Interviewer: This site mixes exposed hydrophobic side chains with charged ones, so a binder has to cover the first without stranding the second. The target is a DUF2849 domain-containing protein from Pseudomonadota: MAQQNHGPQMLTANRLRDGDVLYRKGSGWVLALAEGDVYADQASADAALAAAQAETVRNEFVAPYLFEVRVANGVITPVKEREIIRAAGPTVRADLGKQAGMVNV

The starting design is an 82-residue minibinder: SESEEEELRELVGEEAEEMLSSLFKSFMKILAEKVKESGGRLSREEIEEFFRGFMRVIEKEAKRFKLLYERLVRRLRRRRRS

Here is the predicted structure of the unmutated complex.
Amino acid sequence: MAQQNHGPQMLTANRLRDGDVLYRKGSGWVLALAEGDVYADQASADAALAAAQAETVRNEFVAPYLFEVRVANGVITPVKEREIIRAAGPTVRADLGKQAGMVNV
Amino acid sequence: SESEEEELRELVGEEAEEMLSSLFKSFMKILAEKVKESGGRLSREEIEEFFRGFMRVIEKEAKRFKLLYERLVRRLRRRRRS
């Protein structure tokens, strides 16, 4: 079980009440991928995940996990298509999170 | 090929199963704590709303995995044509 350096990572979960996709920022959550914290090293990413896992019961979100991103020219892009789809969100046209998925629209 | 598309479906299905398992574990942790905090006295309405929330999350993620499969298949078909 080797820990691998995956490059920059972010932390995501689902909001319990409506299933919307959340991204970690500080000790809270935002709806837009672009506003979330990017963890530059594995140690900070792992610490953020552990902290979120400890909070799940009381903070109305479920199933937090880390995923890889690329950051270029100030633009954050998920590496995996699954995470691009999650960032696009079907109800996000009025919200800022739509931008990550608009490349596909 | 149809064989490659079947392999993609299996891989996406495995990811979906892992996500479902993680969601279920997370929801059961929350339910267990709610039972403990209530002294075992959750109302029917509270239980129903809890599972309704679980179903909403499941349905949204299932739609995303279906879309994922469709996009990956479309991408695979484009590569074969080029």
């Amino acid at each position: 079980m080797a820990q691998q350096n995956h490059g920059p990572q972010m932390l995501t979960a689902n909001r319990l009440r409506d299933g919307d996709v959340l991204y970690r920022k500080g000790s809270g959550w935002v709806l837009a991928l672009a506003e979330g914290d990017v963890y530059a090293d594995q140690a900070s990413a792992d610490a953020a995940l552990a902290a979120a896992q400890a909070e799940t019961v009381r903070n109305e979100f479920v199933a937090p996990y880390l995923f890889e991103v690329r950051v270029a020219n100030g633009v954050i892009t998920p590496v995996k298509e699954r995470e691009i789809i999650r960032a696009a969100g079907p109800t996000v046209r009025a919200d800022l999170g739509k931008q990550a998925g608009m490349v596909n629209v | 090929s149809e064989s490659e598309e079947e392999e993609l479906r299996e891989l996406v299905g495995e990811e979906a199963e892992e996500m479902l398992s993680s969601l279920f574990k997370s929801f059961m942790k929350i339910l267990a704590e709610k039972v403990k905090e209530s002294g075992g006295r959750l109302s029917r309405e509270e239980i129903e709303e809890f599972f309704r929330g679980f179903m909403r999350v499941i349905e949204k993620e299932a739609k995303r995995f279906k879309l994922l499969y469709e996009r990956l298949v479309r991408r695979l078909r484009r590569r074969r044509r080029s």

How do they meet?

Designer: The binder's first helix lies over a largely hydrophobic patch, while its second reaches a polar loop and a charged helix. All structures here are computed, as is every verdict on whether binding rises, falls or holds.

Interviewer: If K29L and E61Q go into the binder, is the complex more or less stable?

Designer: Much less stable, by prediction. Gln61 still hydrogen-bonds to the target's Asn14, but Glu61's salt bridge to target Arg86 becomes a hydrogen bond. Position 29 hardly reaches the target either way, so I suspect the lost charge, though the mutations come together.

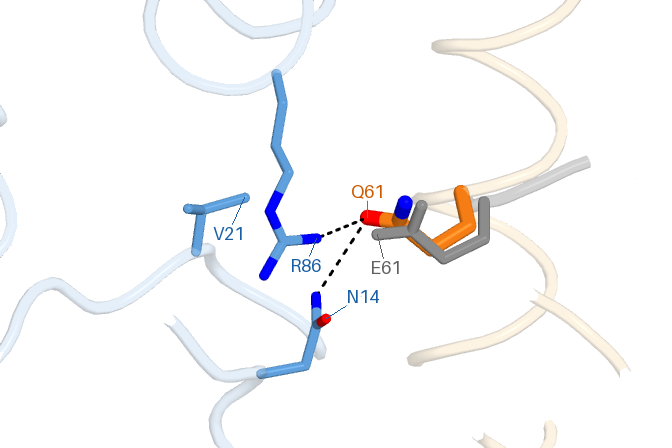
E61Q beside target Asn14, Val21 and Arg86, with the old side chain gray, the new one orange and target residues blue. Here and below, any dashes link polar atoms that lie close in one sampled model; some don't hold up in repeat predictions, and the text doesn't count them.

Interviewer: F27Y with L67M: good or bad for binding?

Designer: Neither; predicted binding holds steady. Tyr27 gives up Phe27's packing on the target's Leu16 and Val62, while Met67 covers target Ile85 as leucine does. The starting design remains the working design.

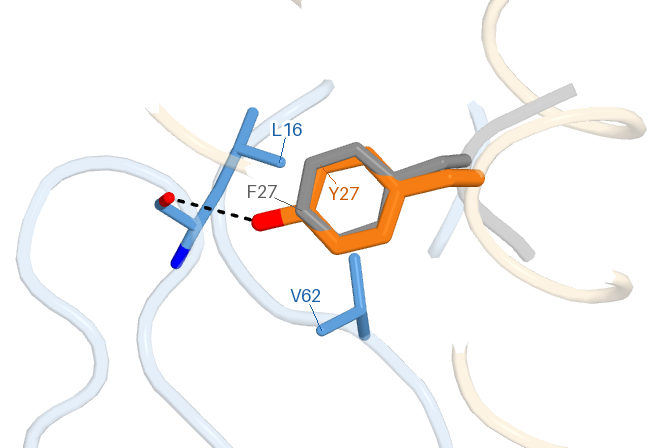
F27Y with target Leu16 and Val62.

Interviewer: Would E15A, L23F, S26T and K60R strengthen the grip?

Designer: No, the modelled grip weakens sharply. Thr26 loses Ser26's hydrogen bond to the backbone of target Ala63, and the binder's Phe27 leaves the hydrophobic patch. Arg60 keeps the salt bridge to target Asp20, so the trouble may lie in the first helix.

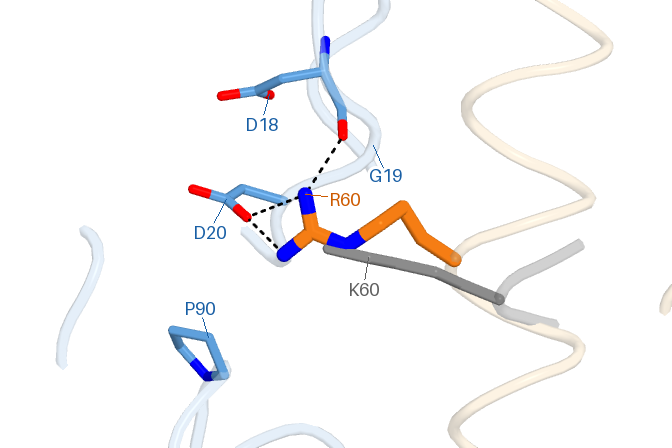
K60R with target Asp18, Gly19, Asp20 and Pro90.

Interviewer: Which binds more tightly, the working design or a candidate with S26V, E33V, E61T and R64F?

Designer: The working design, by a wide predicted margin. The candidate finds no reliable placement, so its contacts can't be read. Valine lacks Ser26's hydrogen-bonding hydroxyl and threonine lacks Glu61's charge; either could matter.

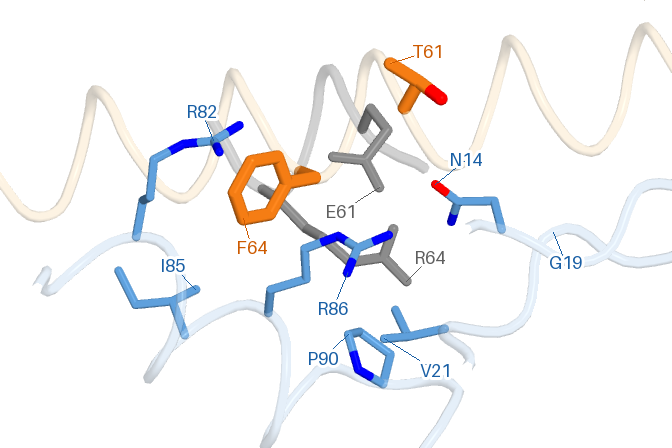
R64F and E61T near target Asn14, Arg82, Ile85 and Arg86.

Interviewer: Consider S22M, I30D, V57E and E61K. Do they raise, lower or preserve binding?

Designer: They lower predicted binding greatly, again leaving the binding mode uncertain. Acids replace the binder's Ile30, which rests on target Thr56, and its Val57, which rests on target Asn14 and Gly19. Burying charge is costly, and Lys61 would probably repel the target's Arg86.

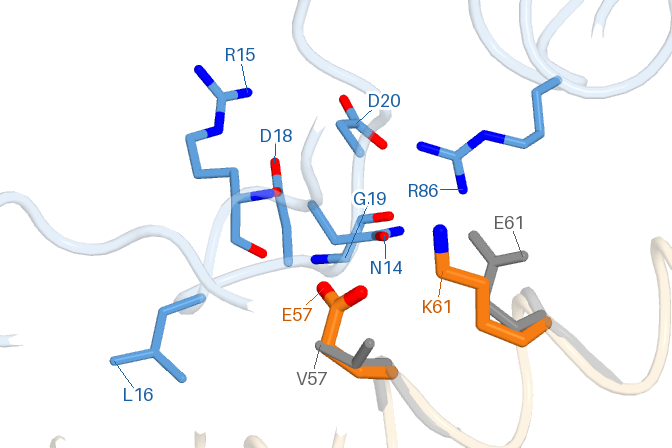
E61K and V57E, laid onto the earlier pose, near target Asn14, Gly19 and Arg86.

Interviewer: What are L67E and R75E likely to do?

Designer: Likely nothing. Glu67 still lies against the target's Ile85, presumably through its methylene groups. Arg75's salt bridge to target Glu81 disappears, suggesting that pair contributes little. The working design stays.

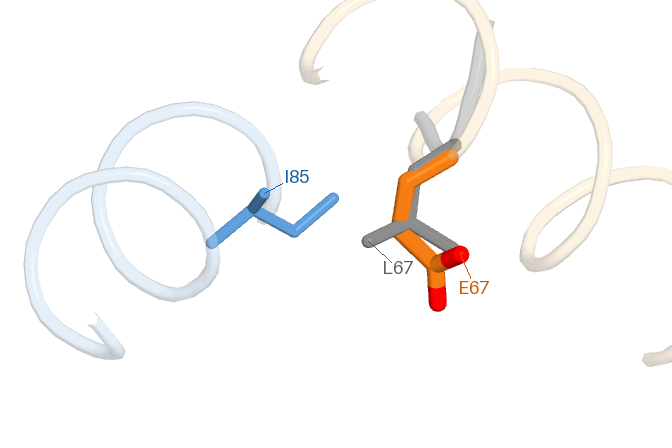
L67E with target Ile85.

Interviewer: With M19F and S26D, is the complex more or less stable?

Designer: More stable in the prediction, and both mutations carry forward. Met19 packs on the target's Tyr65 and Arg82, whereas Phe19 moves onto target Ala63. Asp26 keeps serine's contact with target Val62 and its hydrogen bond to the Ala63 backbone. The binder's Phe50 also reaches target Leu16, though Phe27 lets go. Better packing may be responsible, but neither mutation is isolated.

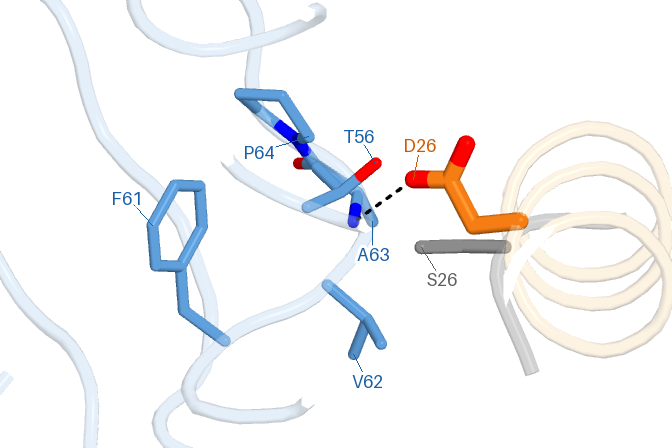
S26D with target Thr56, Val62 and Ala63.

Interviewer: L23A, E33Q, G53S and R75K: good idea or bad?

Designer: Good; predicted affinity rises, and this becomes the working design. Ser53 packs on the target's Leu16 and Arg17, where glycine offers almost nothing. Ala23, Gln33 and Lys75 keep their respective target partners, Val62, Val57 and Glu81. The binder's Phe27 and Ile30 now reach Leu16 too, and Phe19 reaches target Asn14. Perhaps the smaller Ala23 lets the helix settle closer, but the credit belongs to the set.

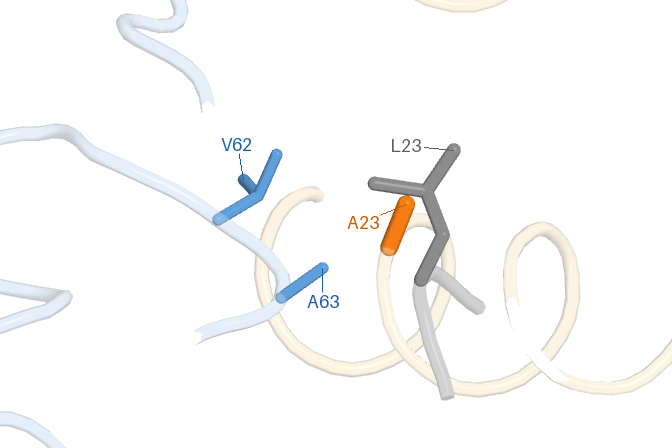
L23A with target Val62 and Ala63.

Interviewer: Would E15A, K60E, E61Q and L67I tighten the grip?

Designer: No, the computed grip weakens. Glu60 forfeits Lys60's salt bridge to target Asp20 and hydrogen bond to the Asp18 backbone. Gln61 keeps only a hydrogen bond to target Arg86, where Glu61 pairs with both Arg82 and Arg86. Ala15 largely leaves Arg82. Ile67 adds target Pro90, apparently too little to offset the lost charge pairs.

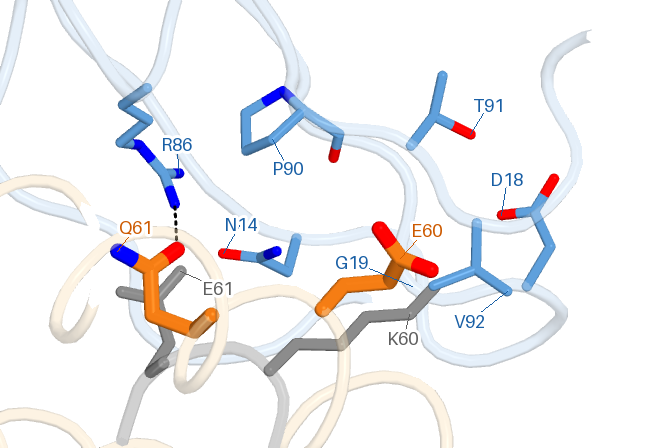
E61Q and K60E near target Asn14, Asp18, Gly19 and Arg86.

Interviewer: Compare the working design with V35D, S53G, R64Y and L67E. Which binds more tightly?

Designer: Neither; they look equivalent in the model, so none carries forward. Tyr64 removes a positive charge beside the target's Arg86 and adds packing on its Val21 and Pro90, while Gly53 loosens from its Leu16 and Arg17. These effects may cancel or simply be small. Asp35 makes no lasting contact, and Glu67 still meets target Ile85.

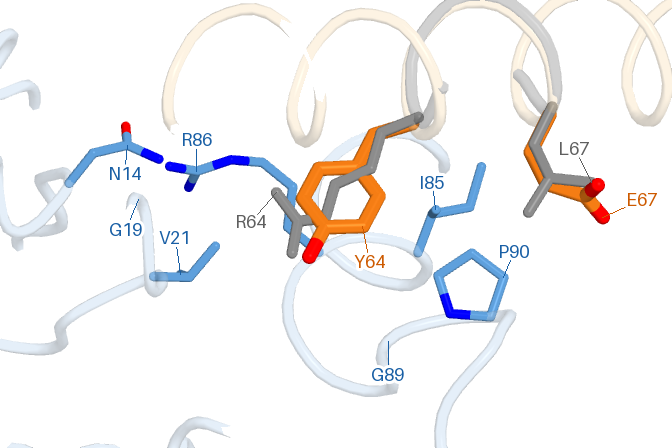
R64Y and L67E near target Val21, Ile85, Arg86 and Pro90.

Interviewer: Do V57L and L68Q raise, lower or preserve binding?

Designer: They preserve it, by prediction. The binder's longer Leu57 keeps valine's contacts and adds target Val62. Gln68 stays on the target's Glu81 and Arg82 but loses Ile85. It looks like an even trade, and the working design stands.

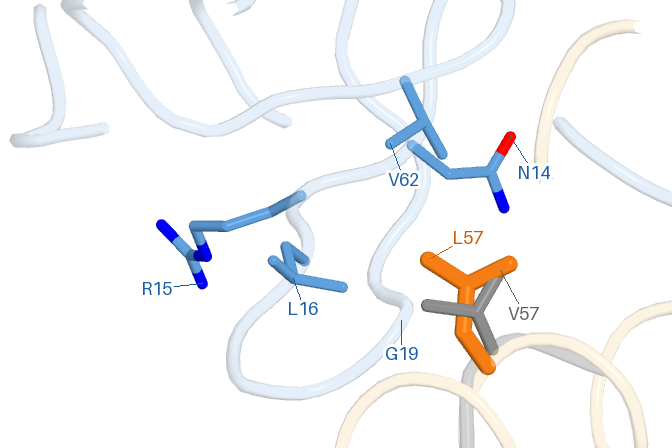
V57L with target Asn14, Leu16, Gly19 and Val62.

Interviewer: What should I expect from K29Q and K75Y?

Designer: Little change in predicted binding, so neither is kept. Position 29 only grazes the target's Val57 either way. Tyr75 abandons the salt bridge to target Glu81, another sign that this pair is dispensable, perhaps because the binder's Arg71 also serves that acid.

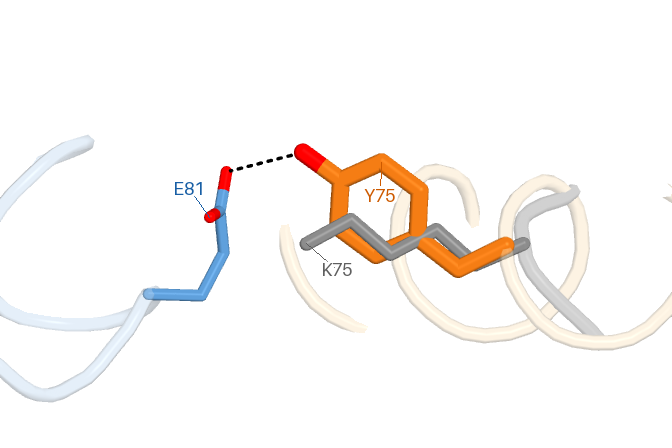
K75Y with target Glu81.

Interviewer: With D26S, K29A, R64N and L72E, does the complex gain or lose stability?

Designer: It is modelled as about equally stable, and the working design stays. Ser26 loses contact with target Thr56 but retains the hydrogen bond to target Ala63, suggesting that position needs no charge. Ala29 remains peripheral. Asn64 removes a like charge near the target's Arg86, while Glu72 introduces one near its Glu81.

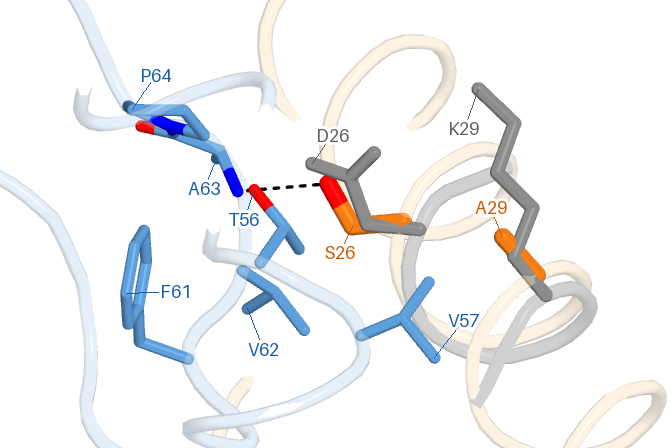
D26S and K29A near target Thr56, Val57, Val62 and Ala63.

Interviewer: E15R with L67I: helpful or harmful?

Designer: Neither; computed binding holds. Arg15 leaves the target's Arg82 for its Val105, and Ile67 adds target Val92 and Ala94 to Ile85. These extra contacts bring no evident benefit, so nothing carries forward.

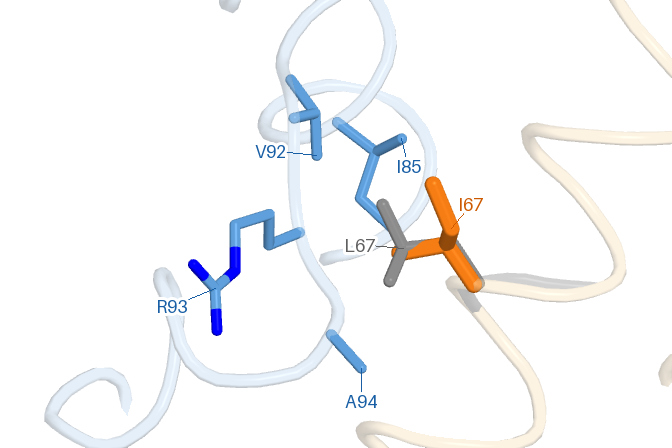
L67I, with the old binder laid onto the new pose, near target Ile85, Val92 and Ala94.

Interviewer: Would F19W, I30R, R56E and E61Y strengthen the hold?

Designer: No, the predicted hold is far weaker, with no trustworthy docking arrangement. Tyr61 cannot form Glu61's salt bridges, and Glu56 lacks the donor that Arg56 offers the backbone of target Arg17. Arg30 would bring charge against target Leu16, and Trp19 adds bulk. Any of these could contribute.

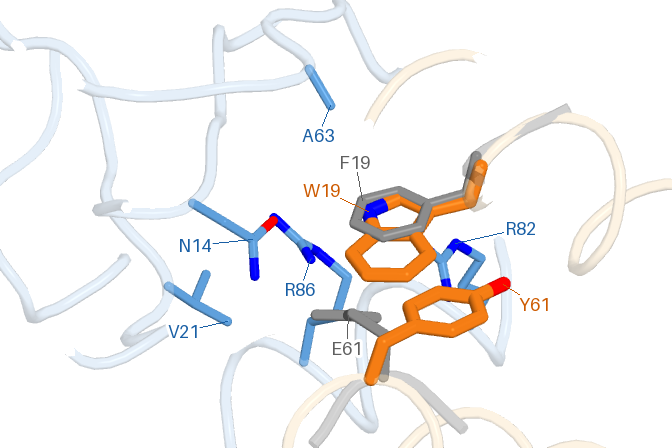
F19W and E61Y, laid onto the earlier pose, near target Asn14, Ala63, Arg82 and Arg86.

Interviewer: Which binds more tightly, a candidate with A23I, K34V, R64Y and F65Q, or the working design?

Designer: The working design, by far, in the prediction. Ile23 loses alanine's contact with target Val62, and the binder's Phe19 leaves target Asn14 and Ala63, so bulk may disturb the helix's seating. Val34 loses the salt bridge to target Glu60, and Gln65 swaps packing on target Arg82 for a hydrogen bond. Tyr64 makes the same contacts as in the earlier neutral candidate, so it is less suspect.

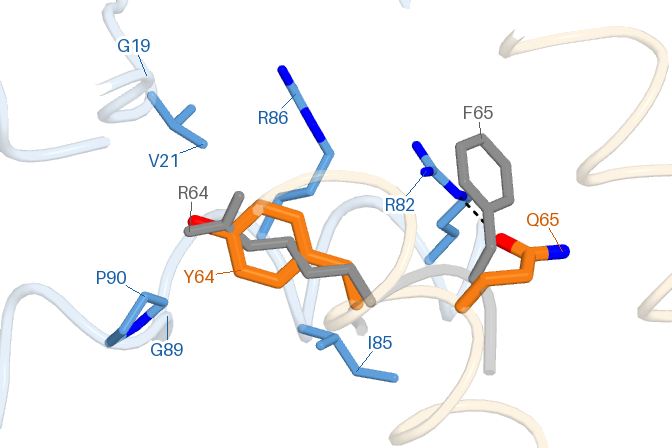
R64Y and F65Q near target Val21, Arg82, Ile85 and Arg86.

Interviewer: Consider E15Y and K29Q. Does binding rise, fall or hold?

Designer: Predicted binding falls. Tyr15 packs on the target's Arg82 as glutamate does, but the binder's Phe65 loses that arginine. Gln29 remains marginal and appears in a neutral candidate too, so I suspect the tyrosine competes with Phe65.

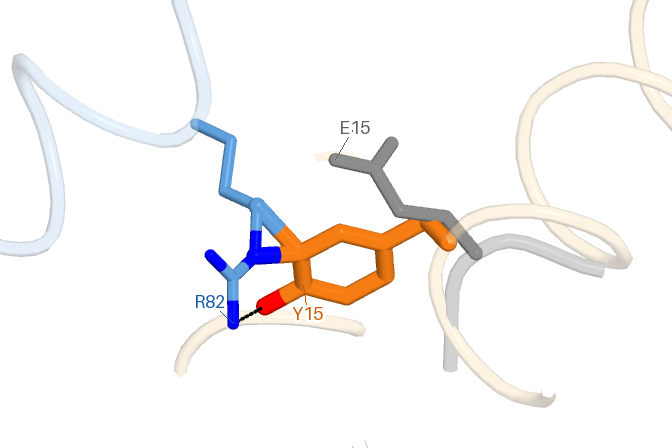
E15Y with target Arg82.

Interviewer: What are E15D, F27M, Q33Y and E61F likely to do?

Designer: Likely diminish binding, and greatly. Phe61 loses Glu61's hydrogen bond to target Asn14 and both arginine salt bridges, while Met27 loosens from target Leu16. Tyr33 stays on the target's Val57. Asp15 gains a salt bridge to target Arg82, which apparently cannot compensate.

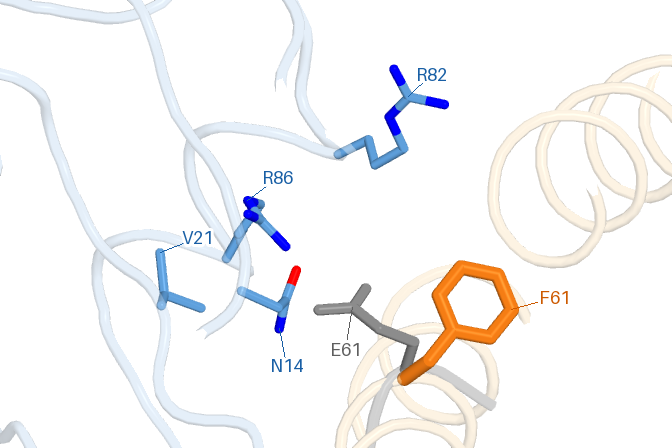
E61F with target Asn14, Val21, Arg82 and Arg86.

Interviewer: If D26P and F54I go in, is the complex more or less stable?

Designer: Much less stable in the model, and the binder shifts position. Pro26 loses the hydrogen bond to target Ala63, and the binder's Phe19 and Ala23 lose their contacts. Proline lacks a backbone NH and probably distorts the helix. Ile54 packs on target Leu16 more than phenylalanine does, without rescuing the candidate.

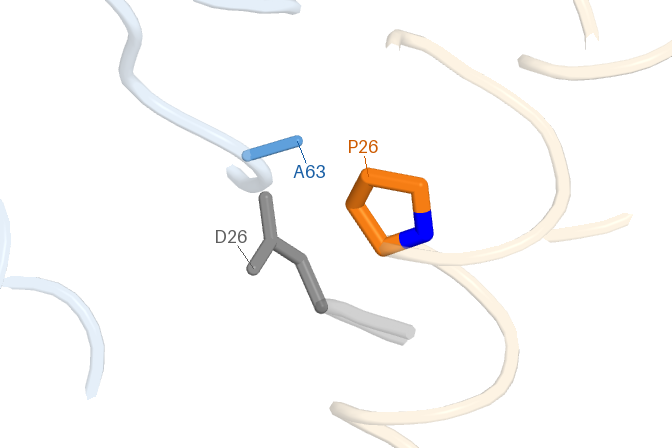
D26P, with the old binder laid onto the new pose, beside target Ala63.

Interviewer: Which design comes out best overall?

Designer: The one carrying M19F, L23A, S26D, E33Q, G53S and R75K. It is predicted to bind far better than the start, with a confidently modelled interface: SESEEEELRELVGEEAEEFLSSAFKDFMKILAQKVKESGGRLSREEIEEFFRSFMRVIEKEAKRFKLLYERLVRKLRRRRRS

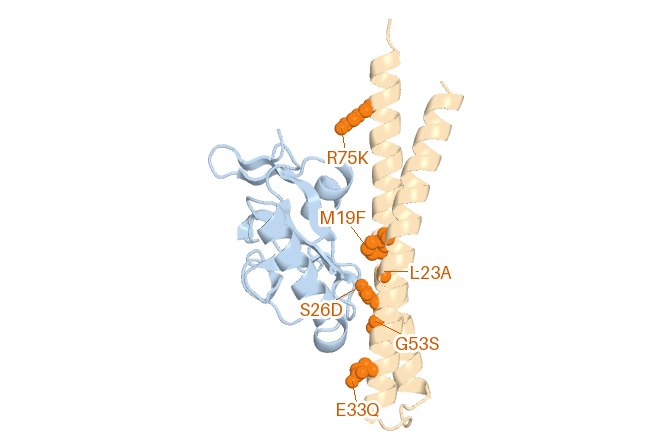
The final complex, with the target pale blue, the binder pale orange and side chains that differ from the start as orange spheres.

Interviewer: So what does this target want from a binder?

Designer: The predictions favor close packing over the target's Leu16, Val62 and Ala63, supplied by the binder's Phe19, Ala23, Phe27, Ile30, Phe50 and Val57. They favor a small residue at 23, and aspartate or serine at 26 to hydrogen-bond with the Ala63 backbone.

On the polar side, they favor binder Glu61 facing target Asn14, Arg82 and Arg86. Every candidate replacing it fares worse, although each carries other mutations too. They also favor keeping a basic residue at binder position 60 for target Asp20, with Phe65 resting on target Arg82. Positions 64, 67 and 75 look tolerant, and extra contacts there bring no clear predicted gain.

What they disfavor, with the caution due to grouped mutations, is charge at binder positions 30 or 57, bulk at 23, proline or beta-branched residues at 26, and any loss of the acid at 61.